Designing a minibinder for Desulfobulbaceae RNase H

This site on RNase H from Desulfobulbaceae posed two chemical problems at once. The target's N-terminal helix offered a largely aliphatic face edged with charges, while a second, loop-rich region presented asparagines, basic side chains and exposed backbone. An 85-residue, three-helix minibinder had to cover the greasy face and also make up for the hydrogen bonds to water that it displaced from the polar one. All structures and binding effects described here were computed, and none was measured.

Target sequence: MAIRDALLRIADGSAPAAPKKSSAPSLPFSRPEGTSVAPAPRPGEECLLYTDGASRGNPGEAGAGVVLLDGDRRQVASRAIYLGQCTNNVAEYRALLAGLELALQNGCERLAIFLDSELIVRQISGQYKVKNAHLQPLYIQAKGLLQRLRGWRIKHVPRAENSEADQLANRGIDEKKMGATNPAGQACTS

Starting binder: PLSAYEEAEEARFYNALIRELERQGYHGAAAVLRRYHALLRRRHERQRNYAQMDPEEYHEEENKILERMRILREQLRRYGEQIHQ

Here is the predicted structure of the unmutated complex.
């Protein structure tokens, strides 16, 4: 066994831990490189929304990444957002909120939503109660935005299938480090 | 949740790697890898018992475990980068 290679693969998160069996595959994320220009969504079209909240620590410096695709998987819009100090769960909810607002702003009427937070997916779908006082107002806001859509569905996807949203979330944190002109934001704590 | 077979395969992998690290004298890396594997086993046990847990508390502790694992992966990276082929 090549111990150097094994350690580096584990460190990269690609080590052979026994894989979990999934009940259904998540939709893979794919988009063309280098363009953000796409036509407005067609009436009745199901748009695709990928969100990710990242935090460096729990709580820690946090960012949100959102990617909105049309039904042909062309990018309609994307955002990288600095969130301040948040827990991971608060960052994930704020990323979802930002994505829902972006979808509504771009005229999406039907939405398939993908994120790497099983907790939030199950809370939004009604399978889990929202008991945490910091999550409750975010949940209420998310449900309010969802009610404005003609239809929606939400699914958990593995982190590897949410890579662009993850990259945008981290960019939101990194760009704050390069430019400190951000207005004073609310600190997020859990 | 992982089947018993899948968890046994995982244990064989980690135990074999730990033994080889110890045999070659990389005791620091072996210790870190033991802690990492213990966290993996703890996550498997927690997942098996999910139905008996509050979901928000389950996921909050899961986030803490994942952060500890991230720190250990950085330590394993440093050890791996120091080992000659």
């Amino acid at each position: 066994m090549a111990i150097r290679d094994a350690l580096l693969r584990i460190a990269d998160g690609s080590a052979p831990a026994a894989p979990k069996k999934s009940s259904a595959p998540s939709l893979p994320f794919s988009r063309p490189e280098g363009t953000s220009v796409a036509p407005a969504p067609r009436p009745g079209e199901e748009c695709l929304l990928y969100t990710d909240g990242a935090s460096r620590g729990n709580p820690g410096e946090a960012g949100a990444g959102v990617v909105l695709l049309d039904g042909d998987r062309r990018q309609v819009a994307s955002r990288a957002i600095y969130l301040g100090q948040c827990t991971n769960n608060v960052a994930e909810y704020r990323a979802l909120l930002a994505g829902l607002e972006l979808a509504l702003q771009n005229g999406c009427e039907r939405l398939a939503i993908f994120l790497d937070s099983e907790l939030i997916v199950r809370q939004i779908s009604g399978q889990y109660k929202v008991k945490n006082a910091h999550l409750q107002p975010l949940y209420i806001q998310a449900k309010g935005l969802l009610q404005r859509l003609r239809g929606w569905r939400i699914k958990h996807v593995p982190r590897a299938e949410n890579s662009e949203a993850d990259q945008l979330a981290n960019r939101g944190i990194d760009e704050k480090k390069m430019g400190a002109t951000n207005p004073a934001g609310q600190a997020c704590t859990s | 949740p992982l089947s018993a077979y899948e968890e046994a395969e995982e244990a064989r992998f980690y135990n074999a790697l730990i033994r080889e690290l110890e045999r070659q004298g990389y005791h620091g890396a072996a210790a870190v890898l033991r802690r990492y594997h213990a966290l993996l086993r703890r996550r498997h046990e927690r997942q098996r018992n999910y139905a008996q847990m509050d979901p928000e508390e389950y996921h909050e502790e899961e986030n803490k475990i994942l952060e500890r694992m991230r720190i250990l992966r950085e330590q394993l990276r440093r050890y791996g980068e120091q080992i000659h082929q």

Each trial mutated the running best, initially the starting binder, and was compared with it.

1. N63Q and G80A were tried together in binder helix 3. Asn63 had hydrogen-bonded to target Asn89, and the backbone of Gly80 to target Arg4. Predicted affinity held about level, and the pair was not kept. Gln63 traded its hydrogen bond for contact with target Asn88, while Ala80 kept the backbone bond and reached target Leu7 and Leu8. Binder His59 also met target Glu118, but the added contacts brought no net benefit.

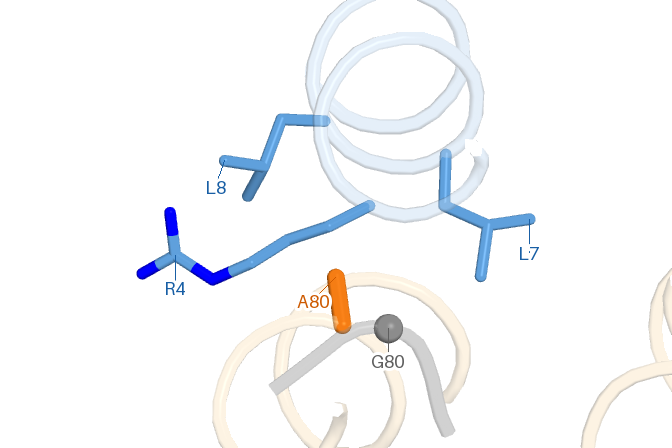
G80A beside target Arg4, Leu7 and Leu8, with the old side chain in gray, the new one in orange and target residues in blue. Dashes in these pictures mark polar contacts in a single prediction; the text counts only contacts that most of the models share.

2. L21A and R77S shortened two side chains facing the target helix. Leu21, in binder helix 1, had rested against target Ile3 and Leu7. Arg77, in helix 3, had touched target Ala11, hydrogen-bonded to its backbone and formed a salt bridge with target Asp12. There was little change in predicted affinity, so the starting binder stayed. Ala21 only grazed target Ile3, as Ser77 did target Leu8 and Ala11. The binder shifted, bringing its Leu33, Leu76 and Gln85 against target Leu7, Ile10 and Arg4, respectively, while its Ile83 left target Ile3. That resettling may have offset the losses.

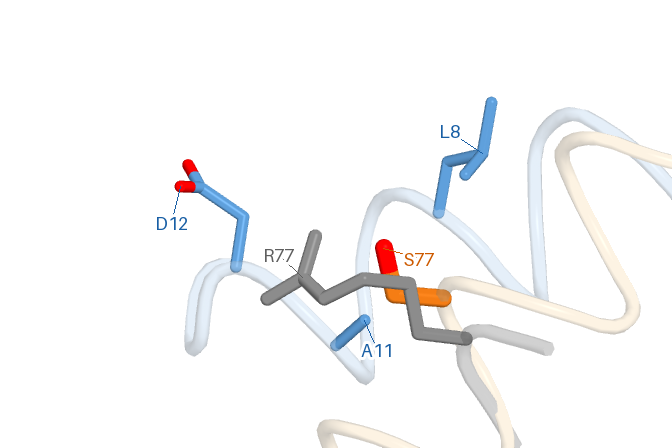
R77S with target Leu8, Ala11 and Asp12.

3. R77P replaced the same arginine, the partner of target Ala11 and Asp12, with proline. Predicted affinity fell, and the discarded variant could not be placed reliably on the target. Since serine had been tolerated here alongside L21A, the likelier cause was the backbone: proline lacks the amide hydrogen that a helix needs and may have distorted helix 3.

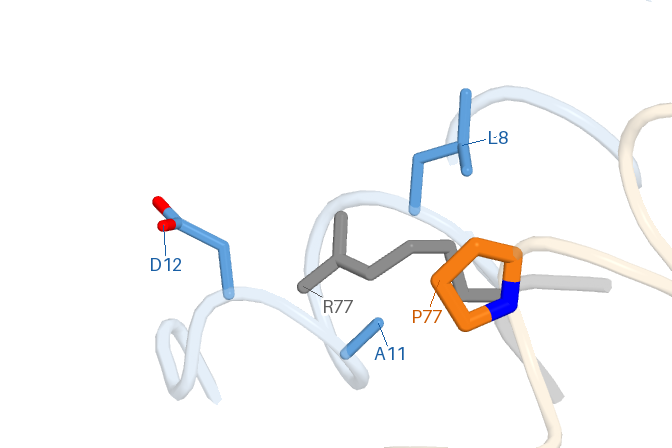
R77P near target Leu8, Ala11 and Asp12.

4. P55I and I83E altered opposite ends of binder helix 3. Pro55, at its start, had leaned on target Tyr128, and Ile83, in the following loop, on target Ile3 and Arg4. The pair lowered predicted affinity and was dropped. No trustworthy binding geometry emerged. Losing a proline suited to a helix's first turn could have hurt, as could putting a charge beside target Ile3, but the trial did not separate them.

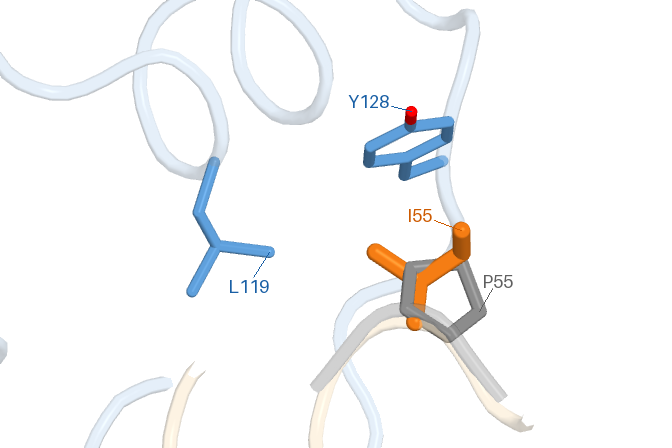
P55I with target Leu119 and Tyr128, the variant overlaid on the earlier design's pose.

5. Y50F removed the hydroxyl from Tyr50 in binder helix 2, which had no consistent target contact at this stage. Predicted affinity stayed about the same, and tyrosine was retained. Phe50 lay against target Tyr128, and binder Gln85 picked up target Arg4, but these contacts apparently added little.

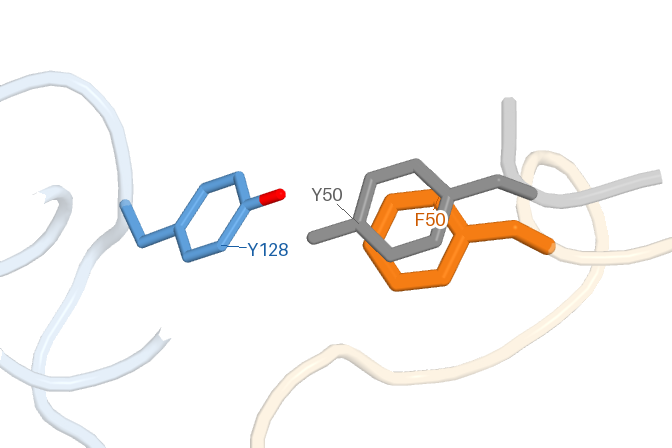
Y50F next to target Tyr128.

6. G80A was tried alone, at the glycine whose backbone bonded to target Arg4. It left predicted affinity essentially unchanged and was not adopted. As in trial 1, alanine preserved the bond and touched target Leu7 and Leu8, while binder His59 reached target Glu118. There seemed to be room for a methyl group but little reward for it. Together, the two trials suggested that N63Q was also roughly neutral.

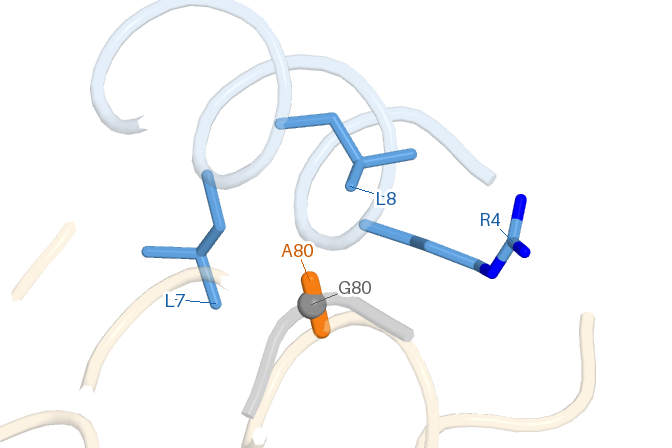
G80A with target Arg4, Leu7 and Leu8.

7. E67Y put an aromatic ring midway along binder helix 3, where Glu67 had only brushed target Gly57. Predicted affinity rose sharply, and this became the running best. Tyr67 lay against target Arg56 and Gly57. Glycine leaves a loop's backbone accessible, and arginine offers a long flank, so a broad ring plausibly improved the fit of a position that had been making little contact in this design.

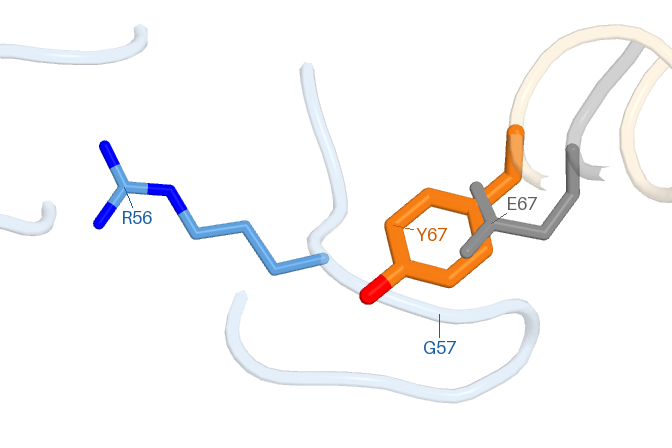
E67Y beside target Arg56 and Gly57.

8. E60D shortened an acidic side chain in binder helix 3 that had hydrogen-bonded to target Asn89. A rise in predicted affinity followed, and the mutation was carried forward. Asp60 bonded to target Asn58 instead, through both side chain and backbone. With the charge unchanged, the gain probably came from geometry, and perhaps from the lower cost of immobilizing a shorter side chain.

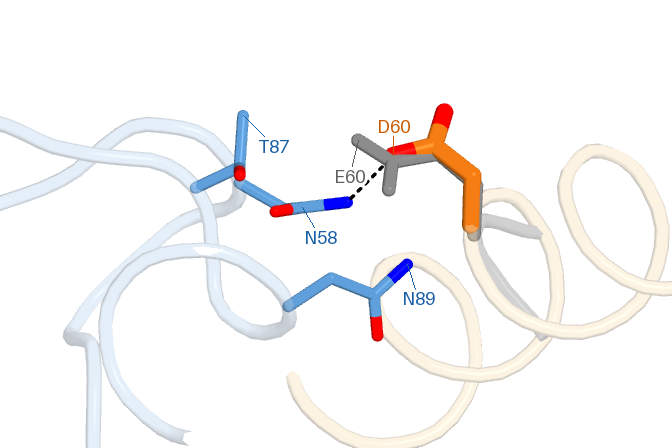
E60D among target Asn58, Thr87 and Asn89.

9. Q82M changed a glutamine near the end of binder helix 3 that had no lasting contact with the target. Predicted affinity fell, so Gln82 stayed. Methionine made no lasting contact either, and the interface offered no explanation for the loss.

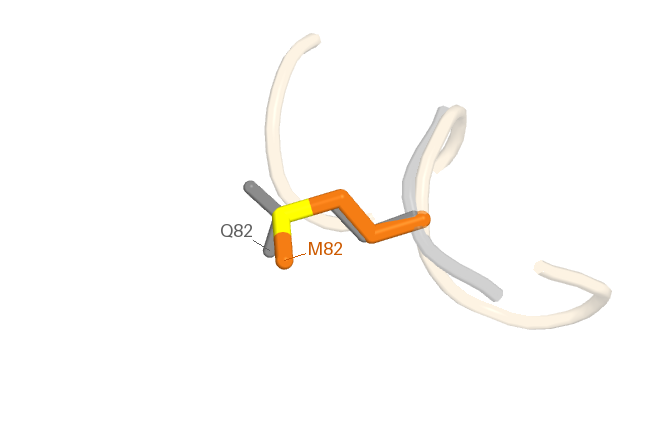
Q82M, with no target residue near enough to be drawn.

10. L17Y and N63T addressed both regions of the site. Leu17, in binder helix 1, had sat against target Ile3 and Ala6, while binder Asn63 had touched target Asn58 and Asn88 and bonded to Asn89. Predicted affinity fell steeply, and neither mutation was kept. The binder's placement became too uncertain to assign contacts. Tyrosine may have crowded the target helix, or the β-branched threonine may have fitted poorly among the asparagines, but neither could be blamed individually.

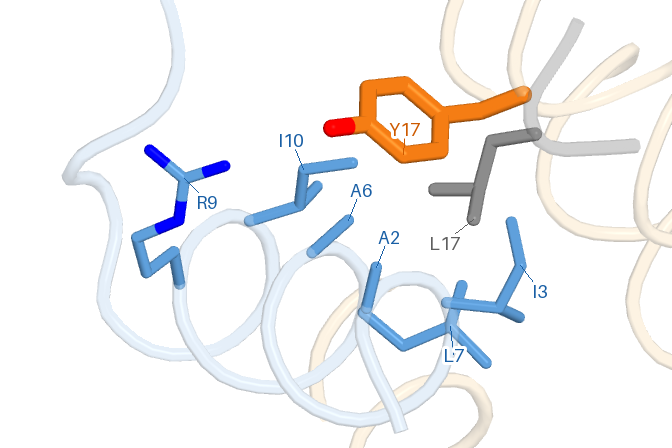
L17Y with target residues including Ile3, Ala6, Leu7 and Ile10.

11. F13W enlarged a ring in binder helix 1, and K64T shortened a side chain in helix 3. Phe13 had contacted target Ile10, Pro16 and Ala17, and Lys64 had rested on target Asn58. Predicted affinity rose, and both mutations joined the running best. Trp13 covered target Ala6 and Ile10, while Thr64 hydrogen-bonded to target Asn58. The broader ring on the aliphatic face, the new polar bond or both could have supplied the gain.

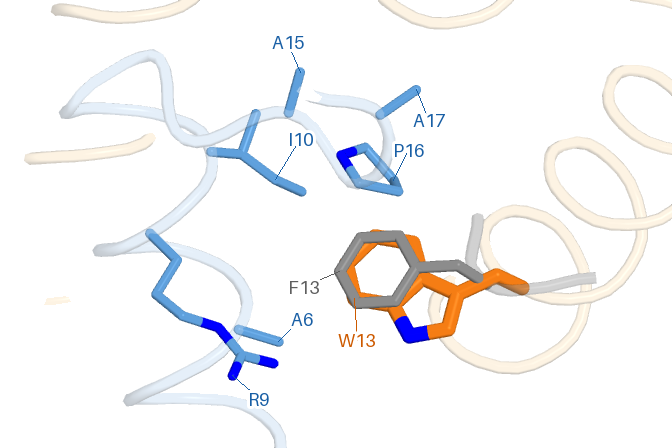
F13W with target residues including Ala6, Ile10, Pro16 and Ala17.

12. L17I moved the branch point of the binder leucine that touched target Ile3 and Ala6. Predicted affinity hardly moved, and leucine remained. Ile17 kept only the Ala6 contact, while binder Leu33 gained one with target Ile10. The hydrophobic patch seemed able to absorb a small change in shape.

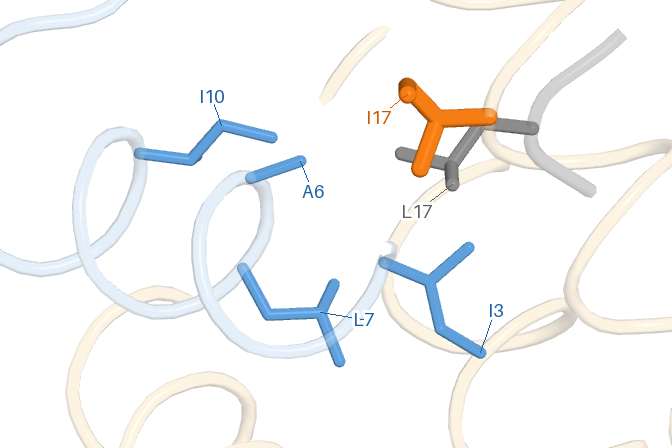
L17I facing target Ile3, Ala6, Leu7 and Ile10.

13. D54W and N63Y introduced two aromatics opposite the polar region. Asp54, in the binder loop before helix 3, had formed a salt bridge with target Lys131. Binder Asn63 had touched target Asn88 and bonded to Asn89. The result was a large fall in predicted affinity, and the pair was rejected. Trp54 still met Lys131 but could not pair with its charge. Tyr63 bonded to the backbone of target Ser55 and contacted target Asn58 and Asn88, without the Asn89 bond. Because glutamine had given up that bond harmlessly in trial 1, the lost salt bridge or the added bulk seemed more likely causes.

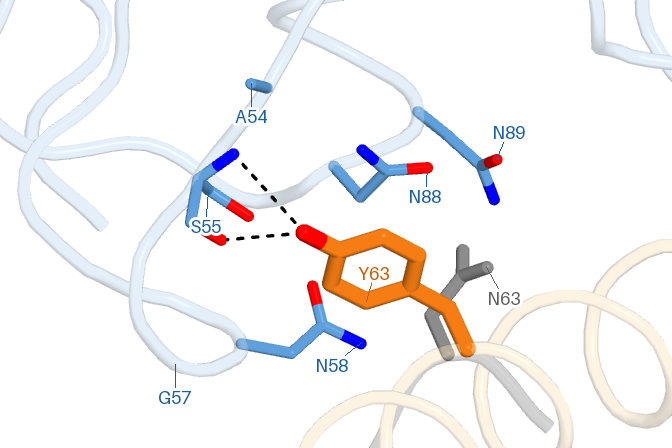
N63Y with target residues including Ser55, Asn58, Asn88 and Asn89.

14. L17I was combined with Y67E, which restored the original glutamate. Binder Leu17 had contacted target Ile3 and Ala6, and binder Tyr67 had covered target Arg56 and Gly57. Predicted affinity was about unchanged, leaving the running best in place. The contacts of binder Ile17 and Leu33 changed as in trial 12. Glu67 now lay against both loop residues and bonded to the Gly57 backbone, and binder Arg70 no longer sat near the like charge of target Arg159. This qualified the lesson of trial 7. Perhaps the mutations adopted since then had helped seat helix 3, allowing either side chain to engage the loop.

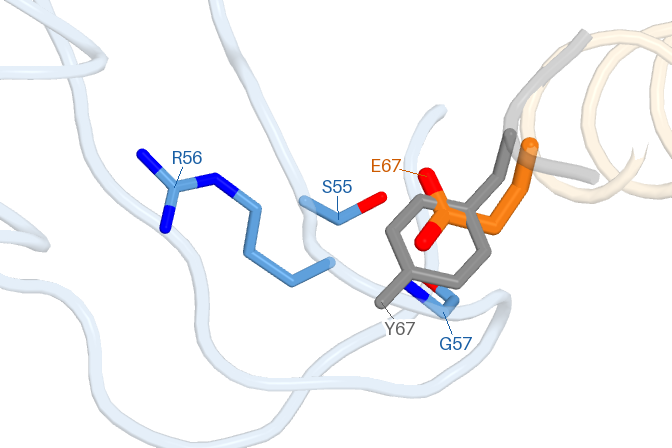
Y67E beside target Ser55, Arg56 and Gly57.

15. H59F replaced a histidine in binder helix 3 that rested on target Leu119. No appreciable change in predicted affinity resulted, and His59 was retained. Phe59 touched target Glu118 as well as Leu119. Either ring apparently served, suggesting that shape mattered more here than histidine's polar nitrogens.

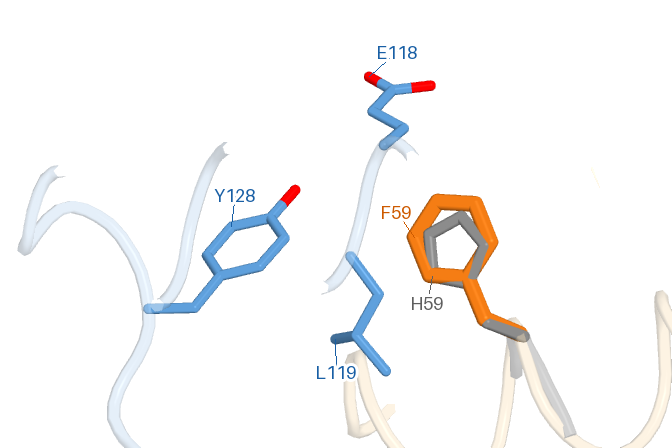
H59F with target Glu118, Leu119 and Tyr128.

16. L76W enlarged a residue in binder helix 3 that had only skimmed target Leu7 and Ile10. Predicted affinity fell, and the mutation was set aside. Trp76 made fuller contact with both, but binder Tyr14, Leu21 and Tyr26 lost their respective contacts with target Ile10, Leu7 and Ile3. The indole probably acted as a wedge, filling its own spot at the expense of the surrounding fit.

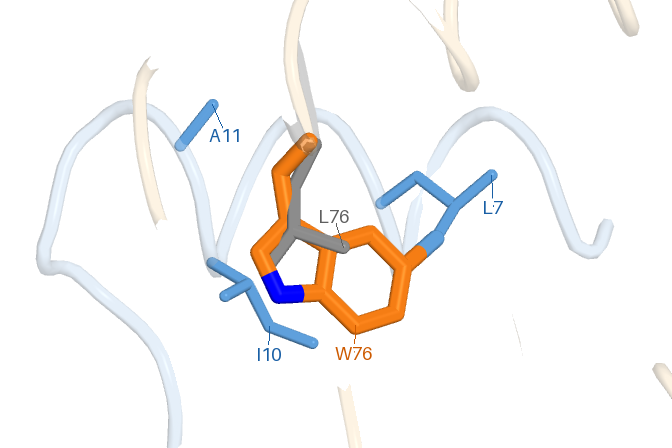
L76W against target Leu7, Ile10 and Ala11.

17. E56D removed a methylene near the start of binder helix 3. Glu56 had nestled against target Leu119, Lys131 and Asn132, hydrogen-bonding to target Gln123 and to the backbones of Lys131 and Asn132. Predicted affinity fell sharply, so glutamate stayed. The variant had no dependable bound arrangement. Aspartate was probably too short to reach the same partners, even though the identical substitution had helped at binder position 60.

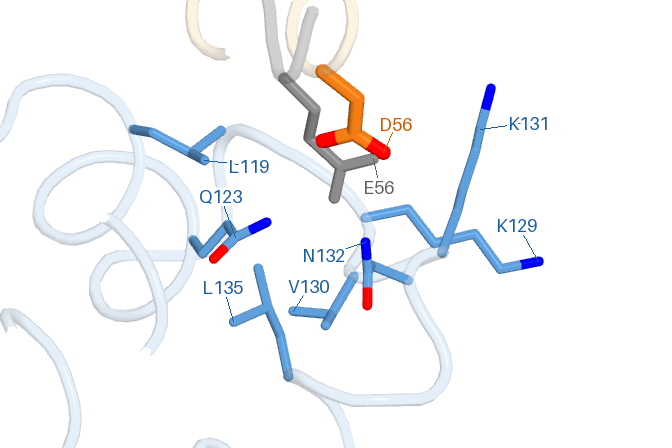
E56D with target residues including Leu119, Gln123, Lys131 and Asn132.

The best design overall came from trial 11 and carried F13W, E60D, K64T and E67Y. Its predicted affinity was far above that of the starting binder, and its interface was modelled with confidence.

Final binder: PLSAYEEAEEARWYNALIRELERQGYHGAAAVLRRYHALLRRRHERQRNYAQMDPEEYHDEENTILYRMRILREQLRRYGEQIHQ

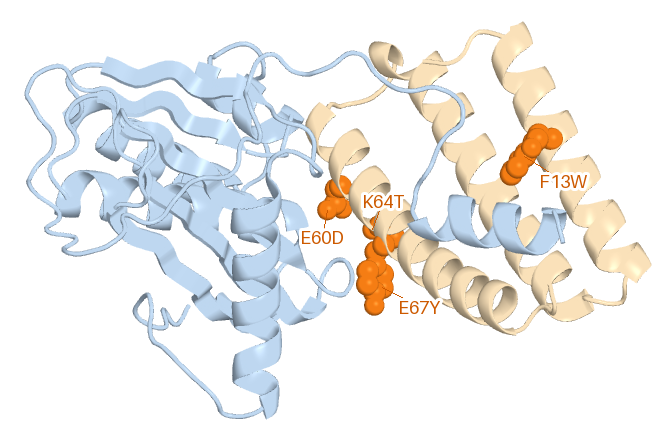
The whole final complex, with the target in pale blue, the binder in pale orange and side chains that differ from the start as orange spheres.

At the target's polar region, the predictions favored side chains of well-matched length along binder helix 3. That meant glutamate at 56 to reach target Gln123 and the Lys131 and Asn132 backbone, but aspartate at 60 to meet target Asn58, which binder Thr64 also engaged. Position 67 was best seated against target Arg56 and Gly57: tyrosine gave the largest predicted gain, although glutamate served about as well in the later background. Either ring tried at 59 covered target Leu119. The predictions also supported keeping binder Asp54 opposite target Lys131, Pro55 against target Tyr128 and an amide at 63 near target Asn88 and Asn89, though that evidence came from paired mutations.

At the target helix, the predictions favored a hydrophobic cover for Ile3, Ala6, Leu7 and Ile10, built from binder Trp13 (beneficial together with Thr64), Tyr14, leucine or isoleucine at 17, and their neighbors. This face tolerated some trimming, and extra contact alone did not raise predicted affinity. The predictions argued against tryptophan at binder position 76, proline at 77, methionine at 82, paired aromatics at 54 and 63, Tyr17 with Thr63, Ile55 with Glu83, and a shorter acid at 56.